A nanobody against a helix-turn-helix protein

How does a binder grip a surface where acids and bases crowd around a few hydrophobic side chains? A charge that attracts one neighbor may repel the next, and any polar group taken out of water needs a new partner. That was the problem at this mostly helical site on the target, a helix-turn-helix protein from Pseudomonadota. The structures and binding effects described here are computed predictions, not experimental findings.

The target sequence: MIRFKLRELMQEKAFREGRRIPYDEVSQATEISRTTLSKMVNQRGYNTTTDNLSRLCKFFGCSLGELAEYVEME

The starting nanobody: ELQLVESGGGLVQAGGSLTVSCAASGFKLSDREIHWSRQAPGKERELVATIYYTNFPIYADTVKGRFTISRDNAKNTLYLQMNSLKPEDTAMYYCARDYGPLLSKEYWGQGTQVTVSG

A model of the two together, with the target as the first chain:
Amino acid sequence: MIRFKLRELMQEKAFREGRRIPYDEVSQATEISRTTLSKMVNQRGYNTTTDNLSRLCKFFGCSLGELAEYVEME
Amino acid sequence: ELQLVESGGGLVQAGGSLTVSCAASGFKLSDREIHWSRQAPGKERELVATIYYTNFPIYADTVKGRFTISRDNAKNTLYLQMNSLKPEDTAMYYCARDYGPLLSKEYWGQGTQVTVSG
């Protein structure tokens, strides 16, 4: 399955900026719904669009491999 | 070479308004988030306002409702409109380009001084 490292990237951004980064801010900045962002963090195997992946990579300034990884089940 | 040049600072009376500018070269302002920060003597640097690539702005609570961040992508220039200025807004104002999660250093300009007399 694909695991999204969104929580980890948000924590890194918060540390570097010295503030909390609320999901609403990410949602507004990327134009991705809060519901989609929550599912990417909390729902295993969540199916999202490559457009959403592109928006998040641009937001965090990261590569796709820094945002997502393949994880073997079992 | 990446370069950020702030300008437009000066002396202004409390309650007044001032707009500071940041001219960018070596990259497009539309590519990444960019922000204004400020530092008063003897204090830590403080994030003032950020504008994301979607033109979505965020503001520090201390300036919300008084300051407006914007950019002109054709001129590759970032703006900070400051209204209802207070003596506590006195600081050196810097624009900075964001950096990625790999801990790249931020790019900072030389700053422009804003002094609010009261």
């Amino acid at each position: 399955m694909i695991r999204f490292k969104l929580r980890e990237l948000m924590q890194e951004k918060a540390f570097r900026e010295g503030r909390r980064i609320p999901y609403d801010e990410v949602s507004q900045a990327t134009e991705i719904s809060r519901t989609t962002l929550s599912k990417m963090v909390n729902q295993r195997g969540y199916n999202t669009t490559t457009d959403n992946l592109s928006r998040l990579c641009k937001f965090f300034g990261c590569s796709l491999g820094e945002l997502a990884e393949y994880v073997e089940m079992e | 070479e990446l370069q950020l040049v702030e300008s437009g600072g000066g002396l202004v009376q409390a309650g007044g308004s001032l707009t500071v500018s940041c001219a960018a070269s070596g990259f497009k302002l539309s590519d990444r988030e960019i922000h204004w920060s400020r530092q008063a003597p003897g204090k830590e640097r403080e994030l003032v306002a950020t504008i994301y690539y979607t033109n979505f702005p965020i503001y520090a609570d201390t300036v919300k409702g008084r300051f407006t961040i914007s950019r002109d992508n054709a001129k590759n220039t970032l703006y900070l409109q400051m209204n209802s200025l207070k003596p506590e807004d006195t600081a050196m104002y810097y624009c900075a380009r964001d950096y990625g999660p790999l801990l790249s250093k931020e790019y900072w300009g030389q700053g422009t001084q804003v002094t609010v007399s009261g």

Numbering is sequential along each chain, not by an antibody scheme. Changed residues always belong to the binder, and the partners they touch to the target. At the outset, the binder's CDR1 loop formed a salt bridge with target Lys13, CDR2 lay across Glu25, Ala29 and Phe59, and CDR3 reached Arg16, Cys62 and Glu66. Each variant was built on, and compared with, the best design so far: the working design.

1. The first variant changed arginine 32 to tyrosine in CDR1, where the arginine only brushed target Lys58 through Gly61. This was computed to be unfavorable and was dropped. No reliable binding geometry emerged, and such light original contacts offered little explanation.

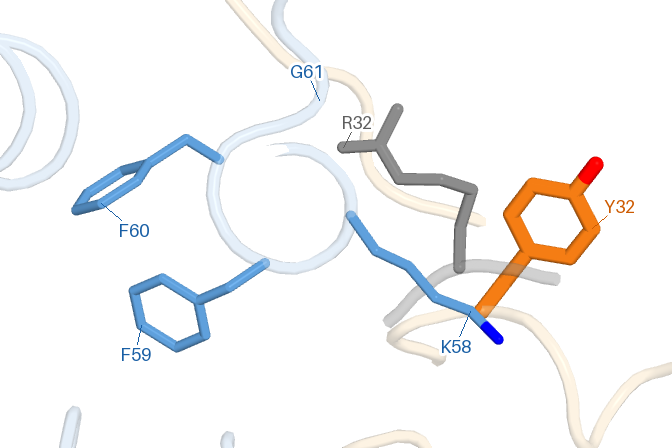
Arginine 32 to tyrosine, with the old side chain in gray, the new in orange, and target Lys58 through Gly61 in blue. In every panel, a dashed line is a polar contact in that particular model; the text counts only contacts that most of the models share.

2. In CDR2, tyrosine 52 to isoleucine was paired with isoleucine 58 to leucine. The tyrosine had rested against target Lys13, Glu25, Ala29 and Phe59 and hydrogen-bonded to Arg19 and Glu25; the isoleucine touched Glu25. The pair was computed to be strongly unfavorable. The binder could not be placed with confidence, plausibly for want of the ring and its hydroxyl, although neither change was isolated.

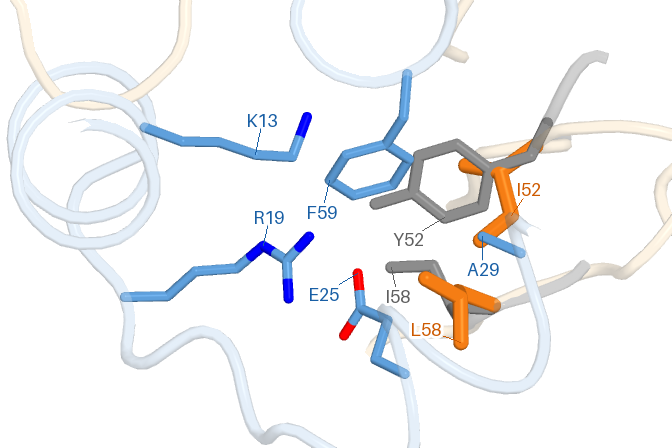
Tyrosine 52 to isoleucine and isoleucine 58 to leucine, overlaid on the earlier pose near target Glu25 and Phe59.

3. Next came phenylalanine 56 to tyrosine in CDR2, with proline 101 to arginine and glutamate 106 to tyrosine in CDR3. The phenylalanine had covered target Glu25, Gln28 and Ala29, the proline met Cys62, and the glutamate had no stable partner. The set was computed to be neutral and was not kept. Binder Arg101 formed salt bridges with Glu12 and Glu66, but losses elsewhere, including hydrogen bonds to Arg55 and Arg16, may have offset them.

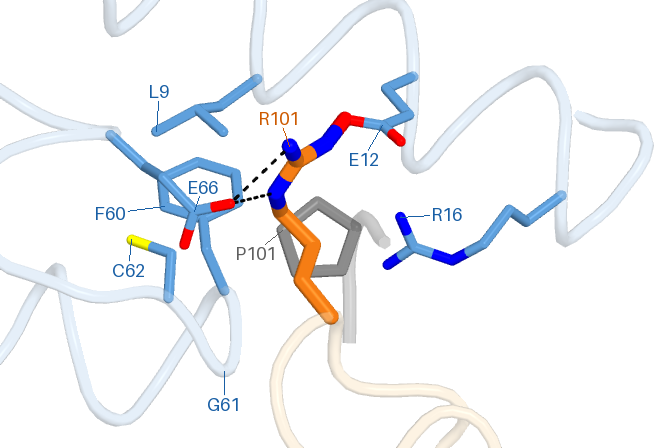
Proline 101 to arginine, near target Glu12, Cys62 and Glu66.

4. Proline 101 to leucine, again replacing the contact with target Cys62, was computed to make little difference, so proline stayed. The leucine lay against Leu9, Glu12 and Arg16, and its backbone hydrogen-bonded to that of Phe60. Apparently the new contacts were worth about as much as the old.

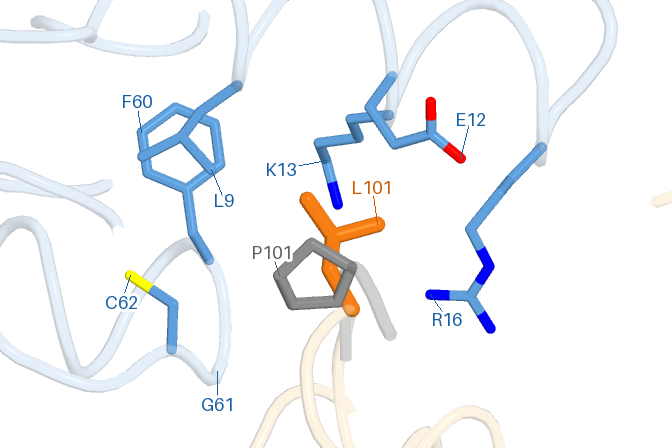
Proline 101 to leucine, near target Leu9, Glu12 and Arg16.

5. Tyrosine 53 to lysine in CDR2 accompanied tyrosine 99 to glutamate in CDR3. The first ring had touched target Lys58 and Phe59 and hydrogen-bonded to the Arg55 backbone; the second lay against Arg16. The computed effect was strongly unfavorable, with no dependable pose. Lost aromatic packing, or a new positive charge near Lys58, could have been responsible.

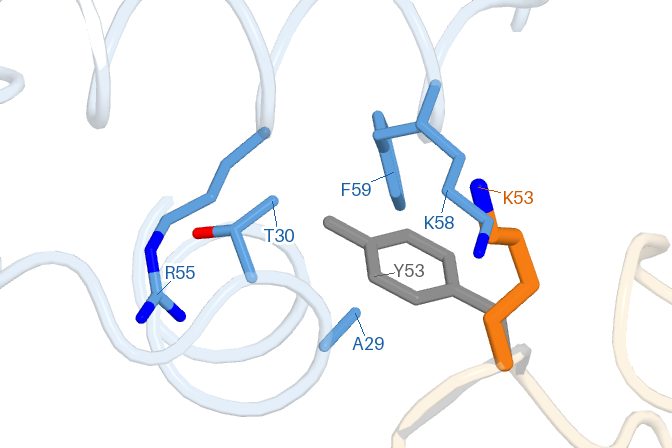
Tyrosine 53 to lysine, overlaid on the earlier pose near target Arg55, Lys58 and Phe59.

6. Threonine 54 to asparagine in CDR2 was combined with proline 101 to arginine. The threonine had touched target Ala29 and Glu31 and hydrogen-bonded to the Ala29 backbone, while the proline met Cys62. Computed to be favorable, this became the working design. Binder Asn54 hydrogen-bonded to Glu31 and the Gln28 backbone, and Arg101 to Arg16 and the backbone of Lys58 and Phe59. Both side chains offer hydrogen-bond donors that probably suited the exposed oxygens here, but neither earned sole credit.

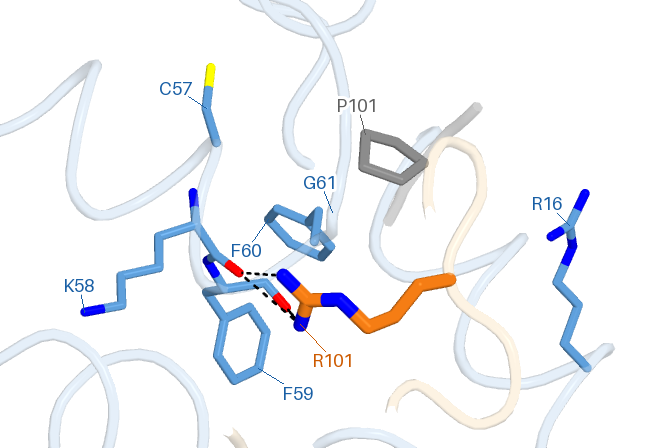
Proline 101 to arginine near target Arg16, Lys58 and Phe59, with the old binder overlaid on the new pose.

7. Tyrosine 52 to arginine replaced a ring that lay against target Glu25, Ala29 and Phe59 and hydrogen-bonded to Glu25. The change was computed to be strongly unfavorable and left no trustworthy pose. Although arginine could in principle pair with Glu25, this partly hydrophobic spot seemed to need tyrosine's flat ring.

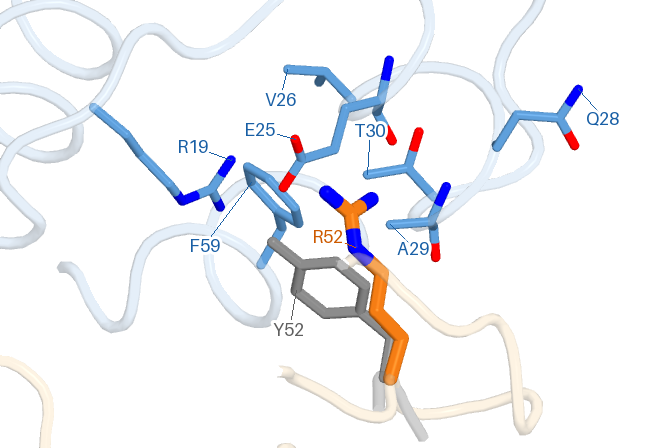
Tyrosine 52 to arginine, overlaid on the earlier pose near target Glu25, Ala29 and Phe59.

8. This variant joined phenylalanine 56 to tyrosine, isoleucine 58 to valine and, in CDR3, aspartate 98 to phenylalanine. The old ring had covered target Glu25, Gln28 and Ala29, the isoleucine touched Glu25, and the aspartate lacked a steady partner. The trio was computed to be favorable and was carried forward. Binder Tyr56 and Val58 stayed against Glu25, Phe98 grazed Glu17, and Arg101 traded some hydrogen bonds for a salt bridge with Glu66. That bridge, or removing an acid near Glu17, may have helped.

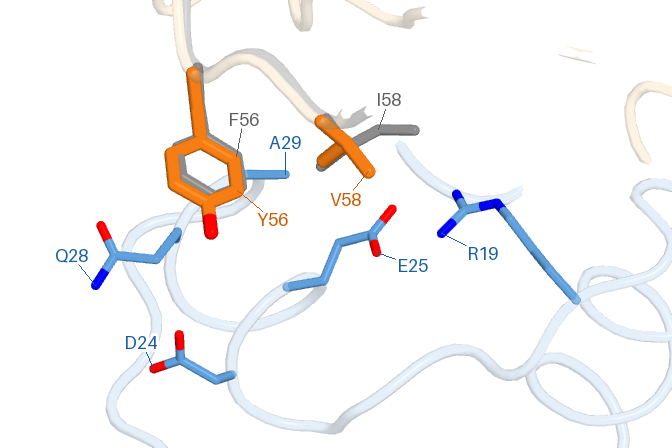
Phenylalanine 56 to tyrosine and isoleucine 58 to valine, near target Glu25 and Gln28.

9. Asparagine 54 to tryptophan replaced the amide that hydrogen-bonded to target Glu31 and the Gln28 backbone. It was computed to be highly unfavorable. No convincing complex was predicted, probably because the bulky indole could neither fit beside Ala29 nor reproduce those bonds.

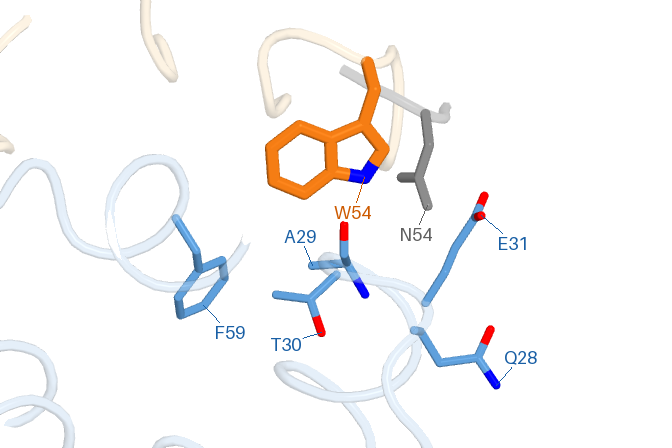
Asparagine 54 to tryptophan, near target Gln28, Ala29 and Glu31.

10. In CDR3, leucine 102 to glycine altered a residue that touched target Cys62 and bonded backbone to backbone with Gly61. The computed effect was neutral, and leucine remained. Glycine kept the Gly61 bond and added one to Arg16, suggesting that the main chain did much of the work here.

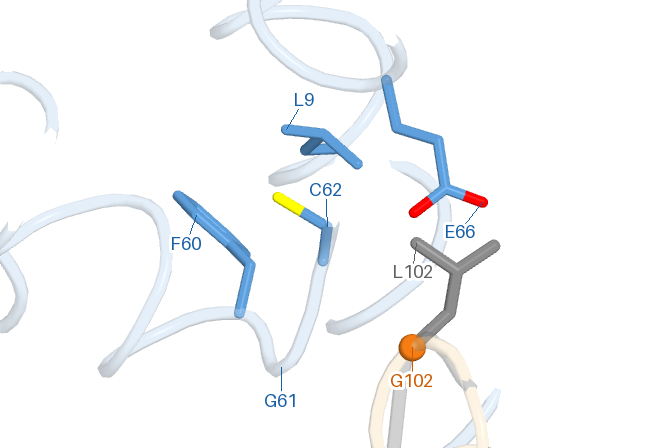
Leucine 102 to glycine, near target Gly61 and Cys62.

11. Tyrosine 53 to aspartate exchanged a ring that by now leaned only on target Lys58. This change was computed to be favorable and entered the working design. The aspartate formed a salt bridge with that lysine. Because the change came alone, it was good evidence that a complementary charge suited this spot better than aromatic packing.

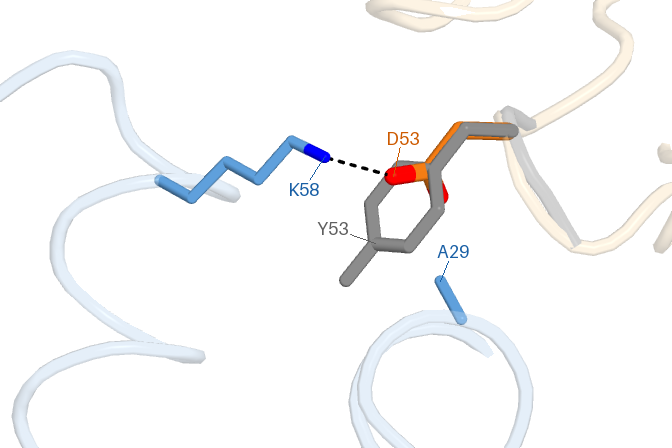
Tyrosine 53 to aspartate, near target Ala29 and Lys58.

12. Lysine 105 to proline, at a CDR3 position with no lasting target contact, was computed to be unfavorable. Proline found no partner either, so contacts did not explain the result.

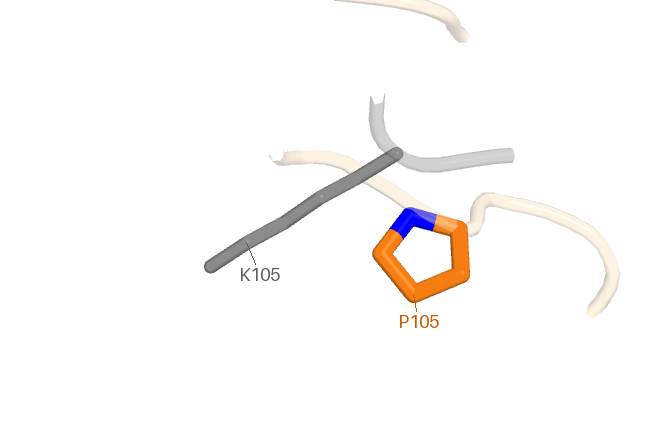
Lysine 105 to proline, with no target residue close enough to draw.

13. Lysine 105 to proline returned alongside glutamate 106 to tyrosine and, in CDR2, proline 57 to threonine. None of the old residues steadily touched the target. Together they were computed to be neutral and were set aside. Binder Pro105 grazed Arg16, the Leu103 backbone hydrogen-bonded to it, and framework Leu47 met Arg19, perhaps compensating for the new proline.

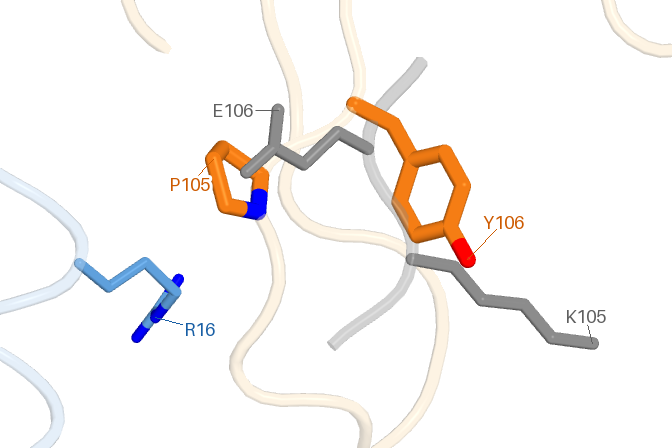
Lysine 105 to proline and glutamate 106 to tyrosine near target Arg16, with the old binder overlaid on the new pose.

14. Glutamate 33 to glutamine in CDR1 came with leucine 102 to glycine and leucine 103 to proline. The glutamate had paired with target Lys13 while sitting near the like-charged Glu17, and the leucines covered Phe60 through Cys62 and Glu66. With a neutral computed outcome, the working design stood. Binder Gln33 hydrogen-bonded to Lys13 and the Phe59 backbone, and Glu106 gained a salt bridge with Arg16, possibly balancing the lost leucine packing.

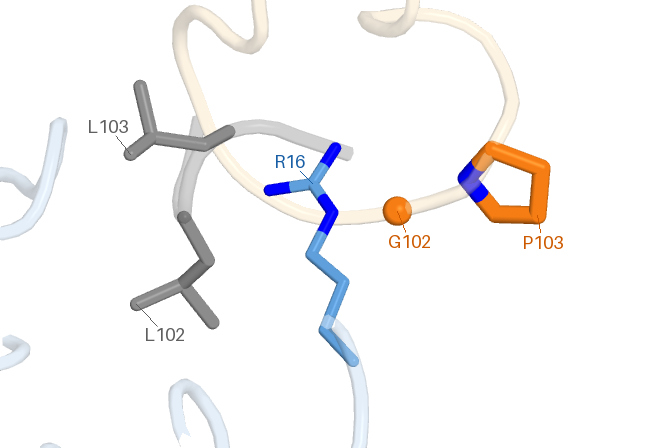
Leucine 102 to glycine and leucine 103 to proline near target Arg16, with the old binder overlaid on the new pose.

15. Arginine 32 to tyrosine, aspartate 53 to threonine and tyrosine 99 to glycine were made together. The arginine now hydrogen-bonded to the backbone of target Lys58 and Phe59, the aspartate paired with Lys58, and the tyrosine had no stable contact. The variant was computed to be unfavorable. Binder Tyr32 lost hold of the target and Thr53 merely touched Lys58, so weaker polar anchoring there was a likely cause.

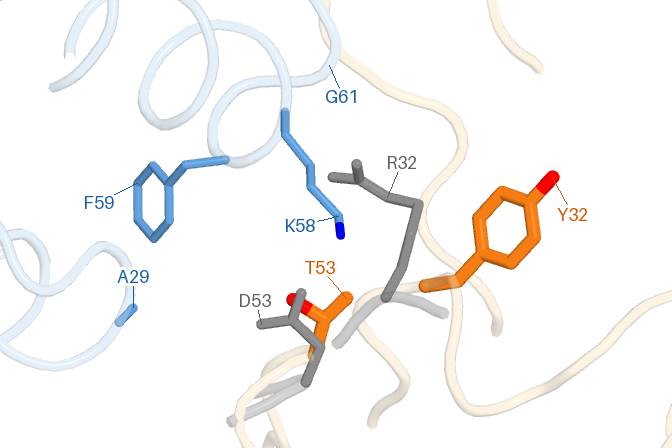
Arginine 32 to tyrosine and aspartate 53 to threonine, near target Lys58 and Phe59.

16. Histidine 35 to tyrosine in CDR1 accompanied asparagine 54 to proline and tyrosine 56 to threonine. The histidine had skimmed target Glu17, the asparagine hydrogen-bonded to Gln28, Ala29 and Glu31, and the tyrosine covered Glu25 and Gln28. These changes were computed to be strongly unfavorable, and the binder's placement became uncertain. Stripping CDR2 of both an amide and a ring may have been too much.

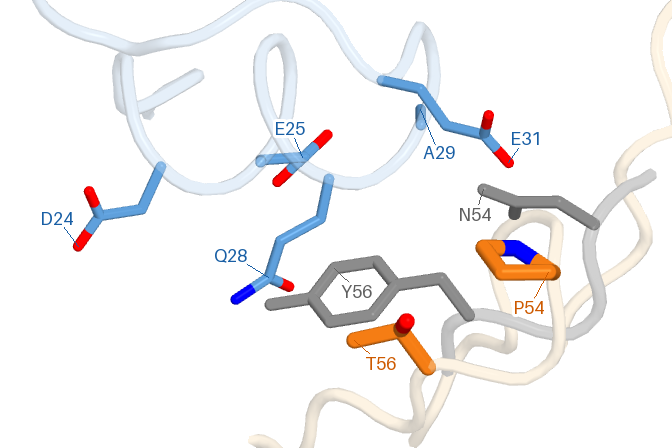
Asparagine 54 to proline and tyrosine 56 to threonine, near target Glu25, Gln28 and Glu31.

17. Arginine 101 to glycine removed the side chain that formed a salt bridge with target Glu66. Its computed effect was unfavorable. Glycine bonded to the Phe60 backbone, but that apparently could not replace the bridge, and binder Asn54 also lost its hydrogen bond to Glu31.

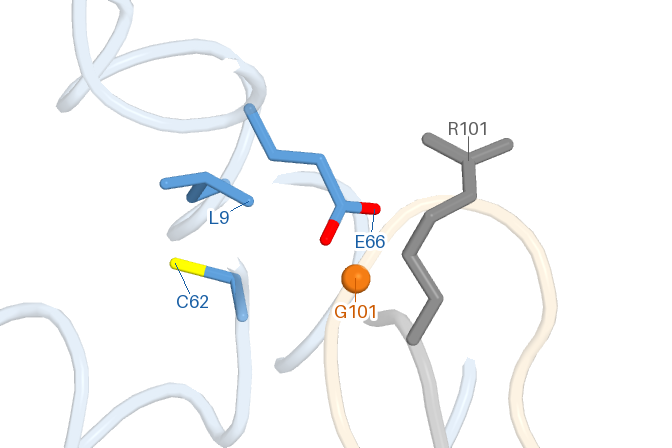
Arginine 101 to glycine near target Cys62 and Glu66, with the old binder overlaid on the new pose.

18. Glutamate 33 to arginine was tried with glycine 100 to alanine and arginine 101 to lysine. The old charged residues had paired with target Lys13 and Glu66 respectively, while the glycine brushed Gly61. The combination was computed to be strongly unfavorable and gave no reliable pose. Reversing the charge facing Lys13 was a plausible cause, though never tested alone.

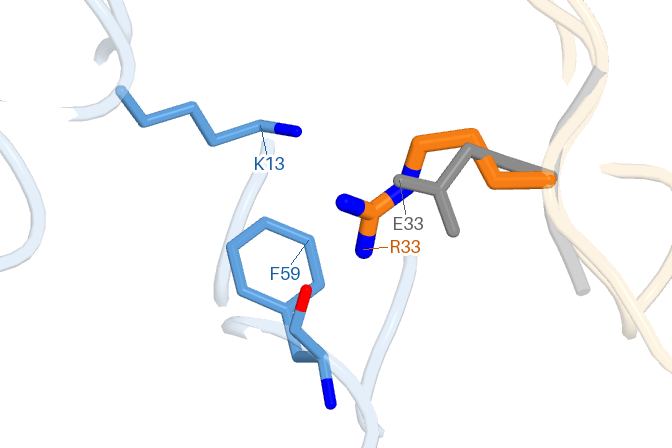
Glutamate 33 to arginine, overlaid on the earlier pose near target Lys13 and Phe59.

19. Isoleucine 34 to methionine in CDR1 was paired with lysine 105 to proline, neither position being in steady contact with the target. The pair was computed to be unfavorable. The new residues found no partners, and binder Arg32 lost its bond to the Lys58 backbone. Since the proline had been unfavorable alone, methionine need not have been at fault.

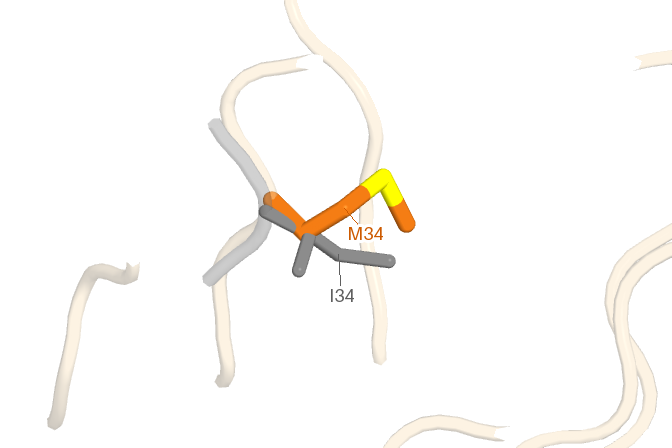
Isoleucine 34 to methionine, with no target residue close enough to draw.

The best design overall was variant 11: ELQLVESGGGLVQAGGSLTVSCAASGFKLSDREIHWSRQAPGKERELVATIYDNNYPVYADTVKGRFTISRDNAKNTLYLQMNSLKPEDTAMYYCARFYGRLLSKEYWGQGTQVTVSG

It carried Asp53, Asn54, Tyr56, Val58, Phe98 and Arg101, and was computed to be far more favorable than the start, with a confidently predicted interface.

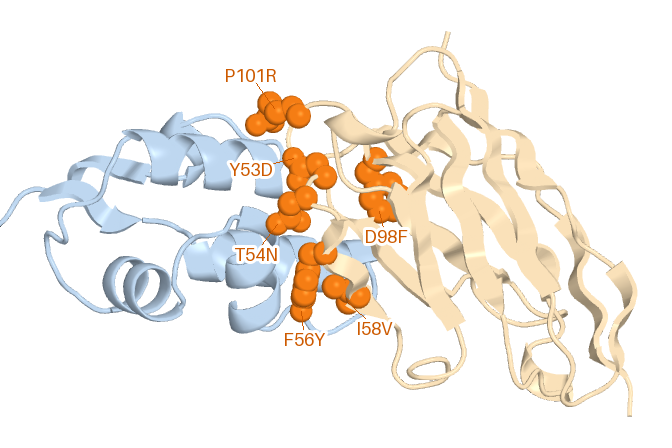
The final complex, with the target pale blue, the binder pale orange, and side chains that differ from the start as orange spheres.

What, then, did this target want? The predictions favored a CDR2 built around Tyr52, whose ring lay against target Ala29 and Phe59 while its hydroxyl reached Glu25. Beside it they favored an acid at binder position 53 for target Lys58, a compact hydrogen-bonding amide at 54 for Glu31 and the nearby backbone, and probably an aromatic ring at 56 over Glu25 and Gln28. In CDR3 they favored arginine at 101 facing Glu66, while the leucine side chain at 102 was dispensable. In CDR1 they favored arginine at 32 for the target backbone, and glutamate, or perhaps glutamine, at 33 for Lys13.

They argued against replacing binder Tyr52, putting bulk at 54 or introducing proline at 105, and, less directly, against proline at 54 or positive charges facing target Lys13 and Lys58.